# Nanobody mutants against a phage CI repressor domain protein

The starting design was a 123-residue nanobody that had no reliable modelled position on its target, a bacteriophage CI repressor N-terminal domain-containing protein from Desulfovibrionaceae. All structures and binding outcomes here were computed, not measured.

Target: MCQFNFPEAYARIQEATGCRTQTELAAYLGIRQSSISDAKRRGSIPADWLLILLRRKGFNPDWLISGQGARFLIPCGCAANASADSSQHA

Starting nanobody: QVQLVESGGGLVQAGGSLRLSCAASGAKSGIAFATWFRQAPGKEREFVAAVGWDDGLTTYLPSVKGRFTISRDNAKNTVYLQMSSLKPEDTAVYYCGGFFIITKSGPTERFYWGQGTQVTVSS

The predicted pose of the binder on its target:
């Protein structure tokens, strides 16, 4: 096992966005579905995807790529805990 | 190793201007994008601006749009934040961040932070 594992990184991106299909992920990122197919074929995650996820949700690009470190660079209680804490306000 | 060196912070009067710089060193590969974040006392760190290195596309926190300008110098691997019309609300520690492509034995990409530089805006 070397360094980068594309299937694991892609799965973390799917988990982070809640997108189950390529079509959903392409819509979420605002890119063409063919761009996702190209990334899968090449086995690499485009930096543009990471910037979009950072801008929208505060995800740590390093965590998305490697699974290491904090999941978020921007602490966001509303987004980060949505699955367990939809009604918490103050 | 990759290092981000920030400079340009300080004390400035409201309405004034400052230019922050962040020089990247130790990366033989390219920079994919660069960011500025800030953290005010008692608040969470918040996004301020980002620039894509190849395409030059910028994104700003709405409250600073029109007052702050992010830019980059590809030759120097340096990102800047020009801050104008500064307000006391802009007082914070400003952090440079950068996403780097590390080309050891395949596509390896890492995000690095600087140490932060204090910006204090007084009236």
């Amino acid at each position: 096992m070397c360094q980068f594992n594309f299937p694991e990184a892609y799965a973390r991106i799917q988990e982070a966005t809640g997108c189950r299909t390529q079509t959903e992920l392409a819509a979420y990122l605002g890119i063409r579905q063919s761009s996702i197919s190209d990334a899968k074929r090449r086995g690499s995650i485009p930096a543009d995807w990471l910037l979009i996820l950072l801008r929208r949700k505060g995800f740590n690009p390093d965590w998305l790529i490697s699974g290491q470190g904090a999941r978020f660079l921007i602490p966001c209680g509303c987004a980060a805990n949505a699955s367990a804490d939809s009604s918490q306000h103050a | 190793q990759v290092q981000l060196v920030e400079s340009g912070g300080g004390l400035v009067q409201a309405g004034g201007s400052l230019r922050l710089s962040c020089a990247a060193s130790g990366a033989k590969s390219g920079i994919a994008f660069a960011t500025w974040f800030r953290q005010a006392p008692g608040k969470e760190r918040e996004f301020v601006a980002a620039v894509g290195w190849d395409d030059g596309l910028t994104t700003y926190l709405p409250s600073v749009k029109g007052r702050f300008t992010i830019s980059r110098d590809n030759a120097k691997n340096t990102v800047y934040l020009q801050m104008s019309s500064l307000k006391p609300e802009d007082t914070a520690v400003y952090y440079c961040g950068g996403f780097f492509i590390i080309t050891k034995s395949g596509p390896t990409e890492r995000f690095y932070w600087g140490q932060g530089t204090q910006v204090t805006v007084s009236s």

Numbering runs sequentially along each chain, not by an antibody scheme. Each mutant was built on and compared with the best design so far, called the reference.

## Threonine 59 to aspartate, arginine 110 to lysine

With threonine 59 to aspartate in CDR2 and arginine 110 to lysine in CDR3, predicted affinity decreased relative to the starting design. Neither version docked convincingly, so contacts could not explain the drop. Both changes were discarded.

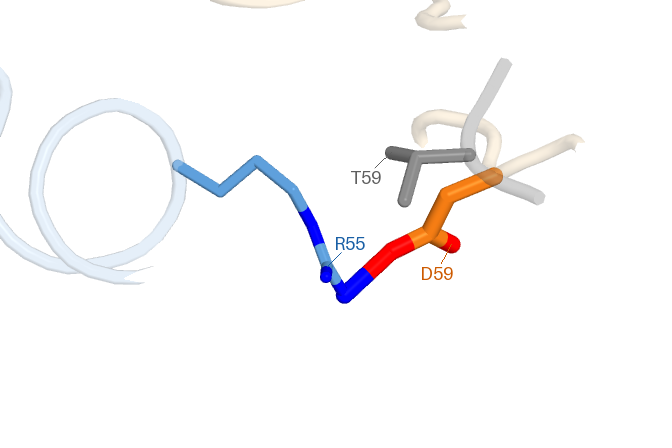
Binder threonine 59 to aspartate near target Arg55, with the old side chain gray, the new one orange and the target blue. In every panel, a dashed line is a polar contact in that particular model; the description keeps to bonds found in a majority of the models.

## Glutamate 109 to arginine

Provided glutamate 109 in CDR3 became arginine, the binder's hold was predicted to tighten. The complex now had a credible pose, with Arg109 grazing target Asp62. Removing a negative charge near that aspartate may have relieved repulsion. This mutant became the reference.

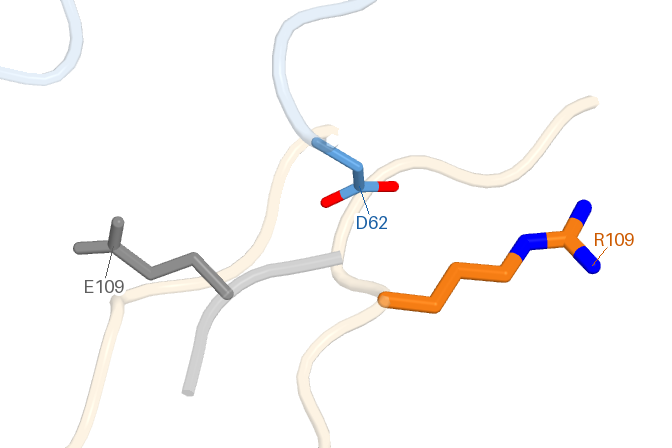
Glutamate 109 to arginine beside target Asp62, with the old binder laid onto the new pose.

## Alanine 32 to leucine, glycine 52 to leucine

All told, the mutant with alanine 32 to leucine in CDR1 and glycine 52 to leucine in CDR2 was predicted to bind far more strongly. Position 32 only brushed target Ala47 before and after, but Leu52 packed against target Asp48 and Leu51, where glycine had made no consistent contact.

The pose shifted: binder Phe33 gained target Leu54 and binder Arg109 gained target Ile65, while binder Arg110 lost a backbone hydrogen bond to target Asp62. Better hydrophobic coverage of the target helix probably helped, though neither leucine was tested alone. Both were carried forward.

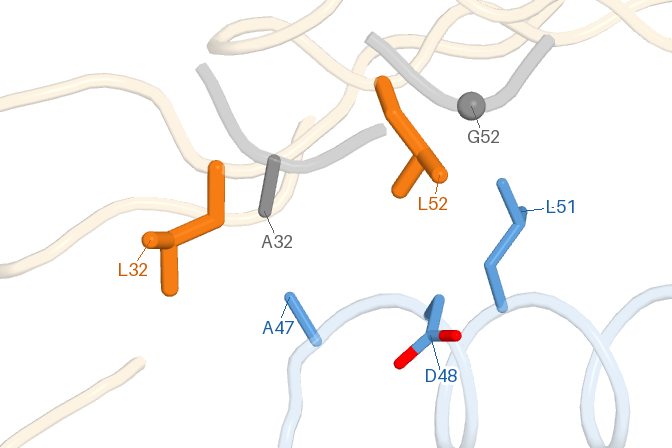
Glycine 52 and alanine 32 to leucine, with target Ala47, Asp48 and Leu51.

## Lysine 28 to glycine

With lysine 28 to glycine in CDR1, predicted affinity roughly matched the reference, which was kept. Neither residue touched the target consistently, so the lysine's charge and length seemed dispensable.

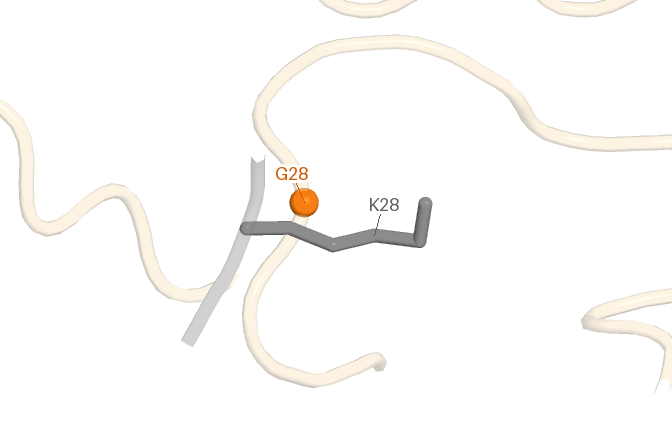
Lysine 28 to glycine, with no target residue close enough to draw.

## Phenylalanine 111 to isoleucine

Provided phenylalanine 111 in CDR3 became isoleucine, the binder's grip was expected to stay about level. The ring had packed on target Leu54, Pro61 and Leu73. Isoleucine kept only Pro61, along with the backbone hydrogen bond to target Asp62. In a shifted pose, binder Leu32 gained packing on target Ala47 and binder Phe37 lost target Ile74. A smaller hydrophobe apparently sufficed, but it was not adopted.

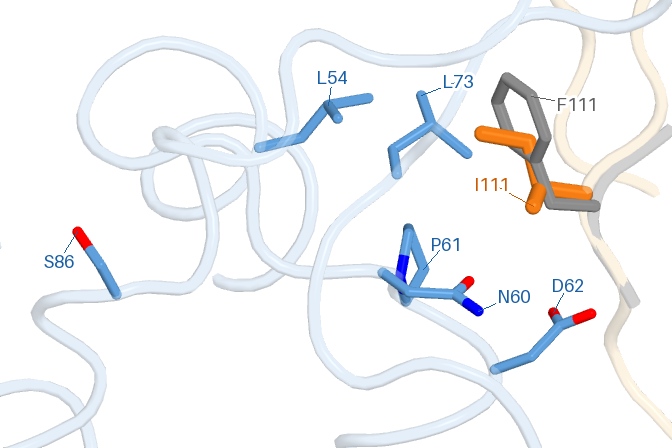
Phenylalanine 111 to isoleucine, with target Leu54, Pro61, Asp62 and Leu73.

## Phenylalanine 111 to proline

The phenylalanine 111 to proline mutant was predicted to bind far more weakly, and no dependable pose remained. Proline lacks an amide hydrogen and constrains the chain, so it may have broken the backbone hydrogen bond to target Asp62 that phenylalanine and isoleucine both made.

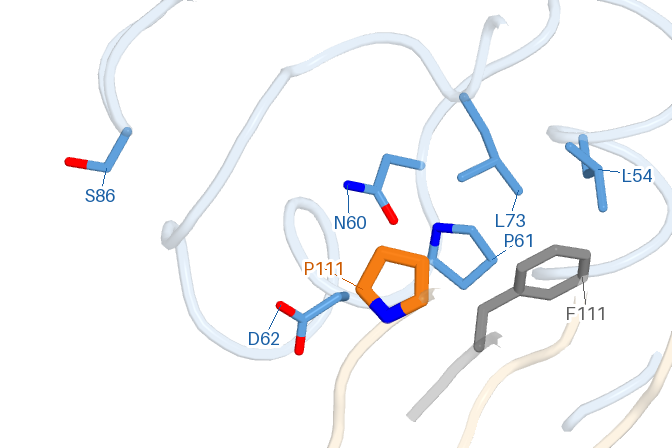
Phenylalanine 111 to proline, with target Leu54, Pro61, Asp62 and Leu73.

## Proline 107 to glycine, arginine 109 to valine

With proline 107 to glycine and arginine 109 to valine, both in CDR3, computed affinity was about equal to the reference. Proline had rested on target Phe4, whereas glycine only skimmed target Cys2. Valine kept the arginine's packing on target Ile65 but could not make its hydrogen bond to the target's Ile45 backbone. The pose moved and binder Leu52 reached target Ala47, perhaps compensating. The reference stood.

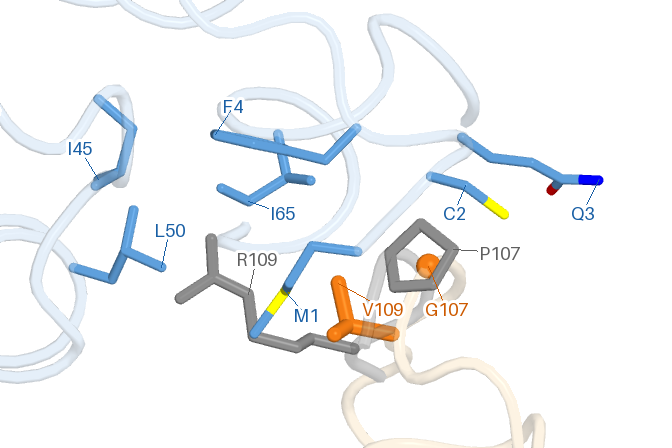
Arginine 109 to valine and proline 107 to glycine, with target Cys2, Phe4, Ile45 and Ile65.

## Threonine 59 to tryptophan

Provided threonine 59 in CDR2 became tryptophan, the modelled hold loosened. Threonine had packed on target Arg55. Tryptophan kept that contact and added target Leu51, while binder Leu32 settled against target Ala47. The extra contacts did not explain the loss, though the bulky ring may have fitted awkwardly.

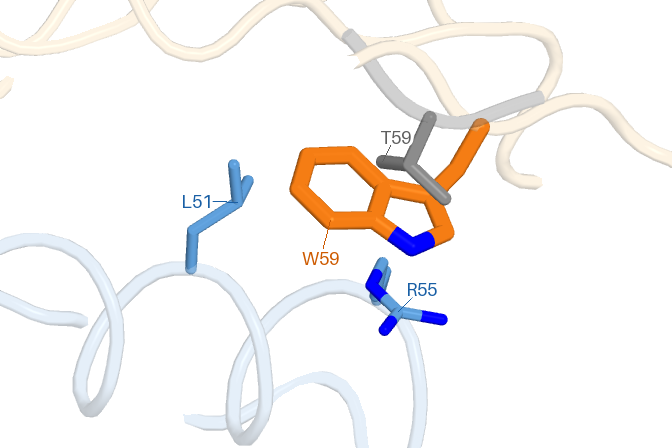
Threonine 59 to tryptophan, with target Leu51 and Arg55.

## Leucine 52 to tyrosine, threonine 59 to alanine

All told, the CDR2 mutant with leucine 52 to tyrosine and threonine 59 to alanine was predicted to bind much more weakly. Tyrosine met target Asp48 and Leu51 as leucine had, and binder Leu32 gained packing on target Ala47, but alanine lost the threonine's contact with target Arg55. That gap, the larger ring or both could have been responsible.

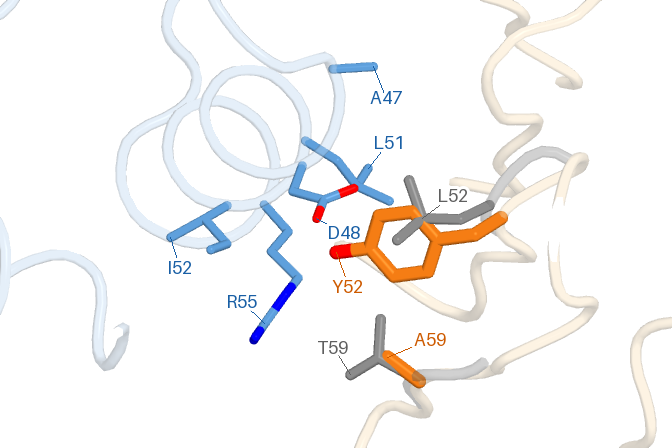
Leucine 52 to tyrosine and threonine 59 to alanine, with target Asp48, Leu51 and Arg55.

## Arginine 109 to asparagine

With arginine 109 to asparagine, predicted affinity stayed near the reference, which was retained. The pose shifted, and light contact with target Asp62 and Ile65 replaced the Ile45 hydrogen bond and Ile65 packing. This suggested that the earlier gain here owed more to losing glutamate than to adding arginine.

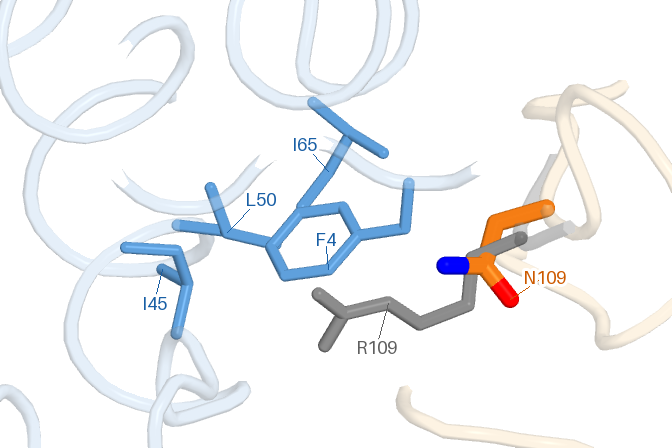
Arginine 109 to asparagine, with target Phe4, Ile45, Leu50 and Ile65.

## Phenylalanine 33 to methionine, arginine 110 to asparagine

Provided phenylalanine 33 in CDR1 became methionine and arginine 110 in CDR3 became asparagine, the hold was predicted to loosen sharply. The mutant had no trustworthy pose. Phe33 had covered target Ala47, Leu50, Leu51 and Leu54, while Arg110 had only grazed target Asp62. Losing the ring was the likelier cause, but this pair could not establish that.

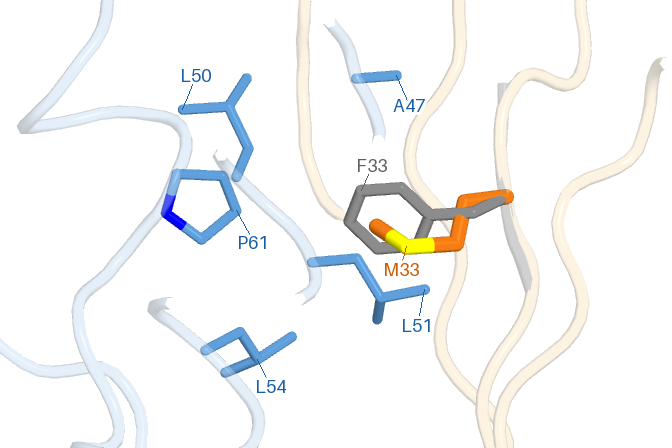
Phenylalanine 33 to methionine laid onto the earlier pose, with target Ala47, Leu50, Leu51 and Leu54.

## Phenylalanine 33 to glycine

The phenylalanine 33 to glycine mutant was expected to bind far more weakly, and it too failed to dock convincingly. Glycine left no side chain to cover the target's leucine patch. This isolated change supported reading Phe33 as a hydrophobic anchor.

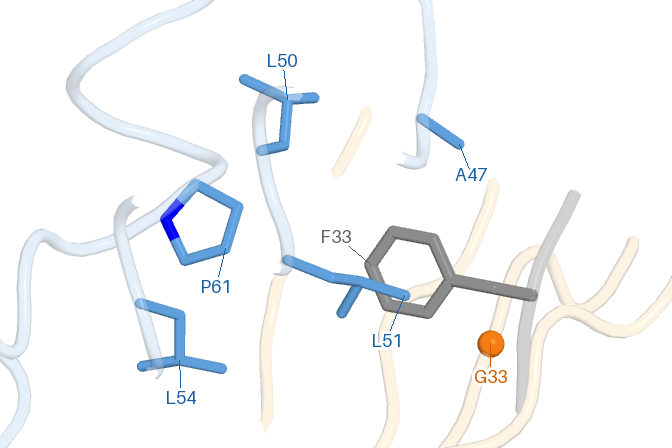
Phenylalanine 33 to glycine, with target Ala47, Leu50, Leu51 and Leu54.

## Threonine 59 to tryptophan, arginine 109 to histidine

With threonine 59 to tryptophan and arginine 109 to histidine, predicted affinity fell far below the reference. No reliable pose survived to replace the old contacts with target Arg55, Ile45 and Ile65. Tryptophan alone had cost less, so histidine probably added to the damage, at least in this combination.

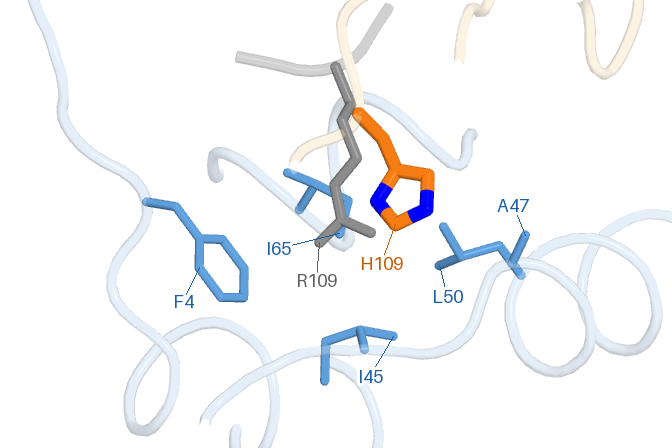
Arginine 109 to histidine, with target Phe4, Ile45 and Ile65.

## Serine 29 to alanine, arginine 109 to methionine

Provided serine 29 in CDR1 became alanine and arginine 109 became methionine, the computed hold stayed much the same. Position 29 made no lasting contact either way. In a shifted pose, methionine's nonpolar chain kept target Ile65, and the hydrogen bond to target Ile45 again seemed optional. Neither change was kept.

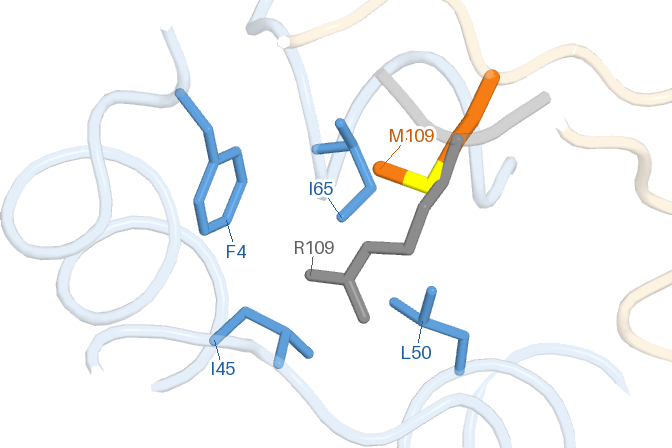
Arginine 109 to methionine, with target Phe4, Ile45 and Ile65.

## Alanine 34 to methionine, leucine 57 to threonine

All told, the mutant with alanine 34 to methionine in CDR1 and leucine 57 to threonine in CDR2 was predicted to bind more strongly. Neither position contacted the target consistently before or after, although binder Leu32 now packed on target Ala47. Weaker mutants had gained that contact too, so it was no sufficient explanation. An indirect effect on loop shape was possible. This pair joined the reference.

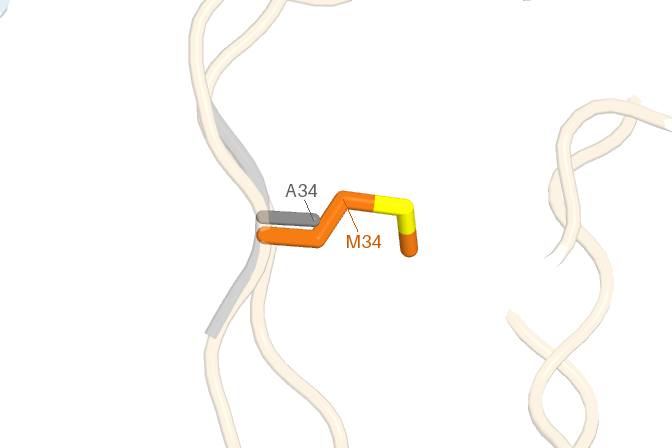
Alanine 34 to methionine, with no target residue near enough to draw.

## Phenylalanine 99 to leucine, arginine 110 to tyrosine

With phenylalanine 99 to leucine and arginine 110 to tyrosine, both in CDR3, modelled affinity decreased against the new reference. The pose shifted, and leucine kept target Leu50 but lost Pro61. Arg110 had formed a salt bridge with target Asp62, whereas uncharged tyrosine lay against target His89. Either loss could have mattered.

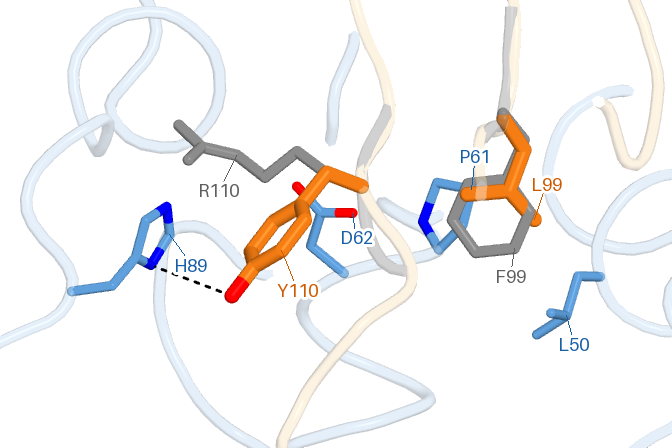
Phenylalanine 99 to leucine and arginine 110 to tyrosine, with target Leu50, Pro61, Asp62 and His89 and the old binder laid onto the new pose.

## Phenylalanine 33 to valine, arginine 109 to histidine

Provided phenylalanine 33 became valine and arginine 109 became histidine, the hold was expected to loosen greatly. The binder had no settled pose. Valine was probably too short to span target Leu50, Leu51 and Leu54, and the arginine that bonded to target Ile45 was also gone. Their effects could not be separated.

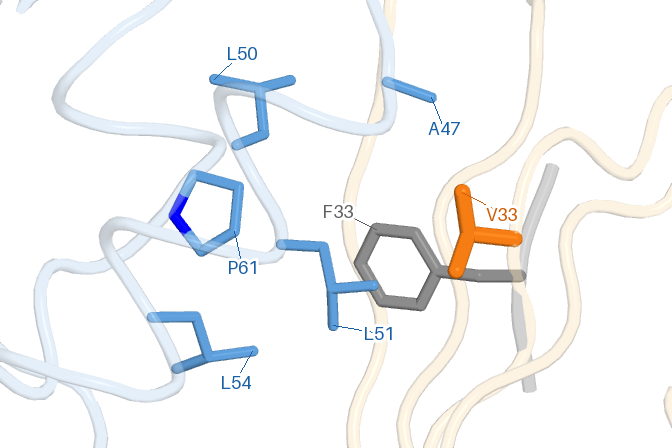
Phenylalanine 33 to valine, with target Leu50, Leu51 and Leu54.

## Leucine 32 to serine, arginine 109 to tyrosine

The mutant with leucine 32 to serine and arginine 109 to tyrosine was predicted to bind more weakly. Small, polar serine only brushed target Ala47, where leucine had packed. Tyrosine traded the hydrogen bond to target Ile45 for packing on Ile65. Binder Leu52 gained target Ala47, but binder Phe33 lost target Leu50, so a disturbed anchor may have contributed.

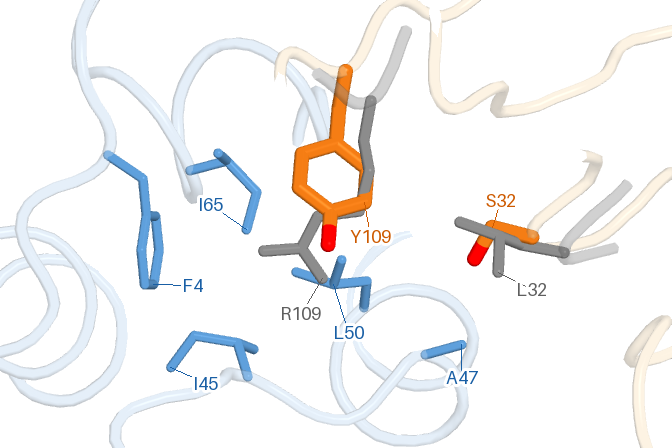
Arginine 109 to tyrosine and leucine 32 to serine, with target Ile45, Ala47, Leu50 and Ile65.

## Phenylalanine 99 to leucine, proline 107 to glycine

With phenylalanine 99 to leucine and proline 107 to glycine, predicted affinity dropped below the reference. Leucine retained both target Leu50 and Pro61, and glycine grazed target Met1 where proline had made no regular contact. No lost contact explained the result, though a smaller side chain or a floppier CDR3 might have.

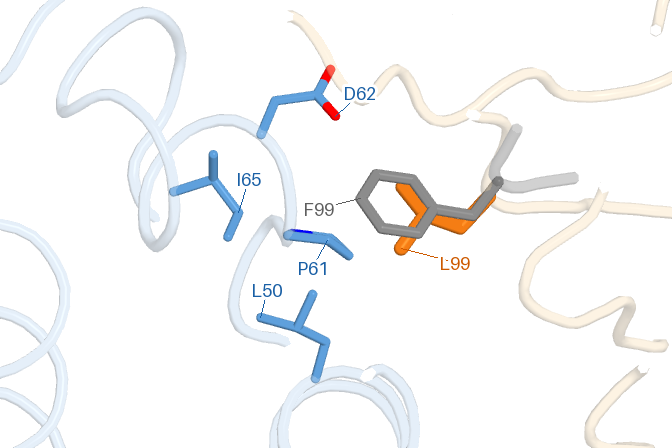
Phenylalanine 99 to leucine, with target Leu50, Pro61, Asp62 and Ile65.

## The final design and what the target wants

The best design carried alanine 32 to leucine, alanine 34 to methionine, glycine 52 to leucine, leucine 57 to threonine and glutamate 109 to arginine. It had a confidently modelled interface and was predicted to bind far better than the start.

Final nanobody: QVQLVESGGGLVQAGGSLRLSCAASGAKSGILFMTWFRQAPGKEREFVAAVLWDDGTTTYLPSVKGRFTISRDNAKNTVYLQMSSLKPEDTAVYYCGGFFIITKSGPTRRFYWGQGTQVTVSS

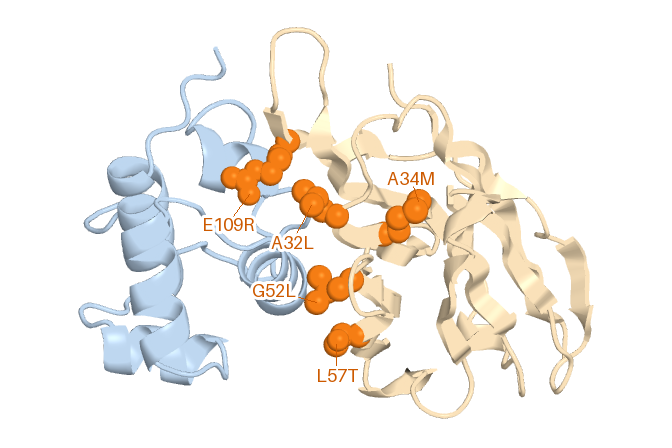
The final complex, with the target pale blue, the binder pale orange and side chains that differ from the start as orange spheres.

The predictions favored hydrophobic coverage of the target's helical face. Binder Phe33 lay across target Leu50, Leu51 and Leu54, flanked by binder Leu32 on Ala47, Leu52 on Asp48 and Leu51, Thr59 on Arg55, and Phe99 on Leu50 and Pro61. The binder's framework joined in, though it was never varied: Phe37, Arg45 and Trp113 met target Ile74, and Phe47 met target Arg55.

At target Asp62, the favored arrangement was a salt bridge from binder Arg110 and a backbone hydrogen bond from position 111, where phenylalanine or isoleucine served. Binder position 109 accepted arginine, asparagine, valine or methionine.

On the binder, the predictions argued against removing the ring at 33, proline at 111, glutamate at 109 and tryptophan at 59. Histidine or tyrosine at 109, tyrosine at 52 and leucine at 99 also looked unfavorable, though each was tested only alongside another change.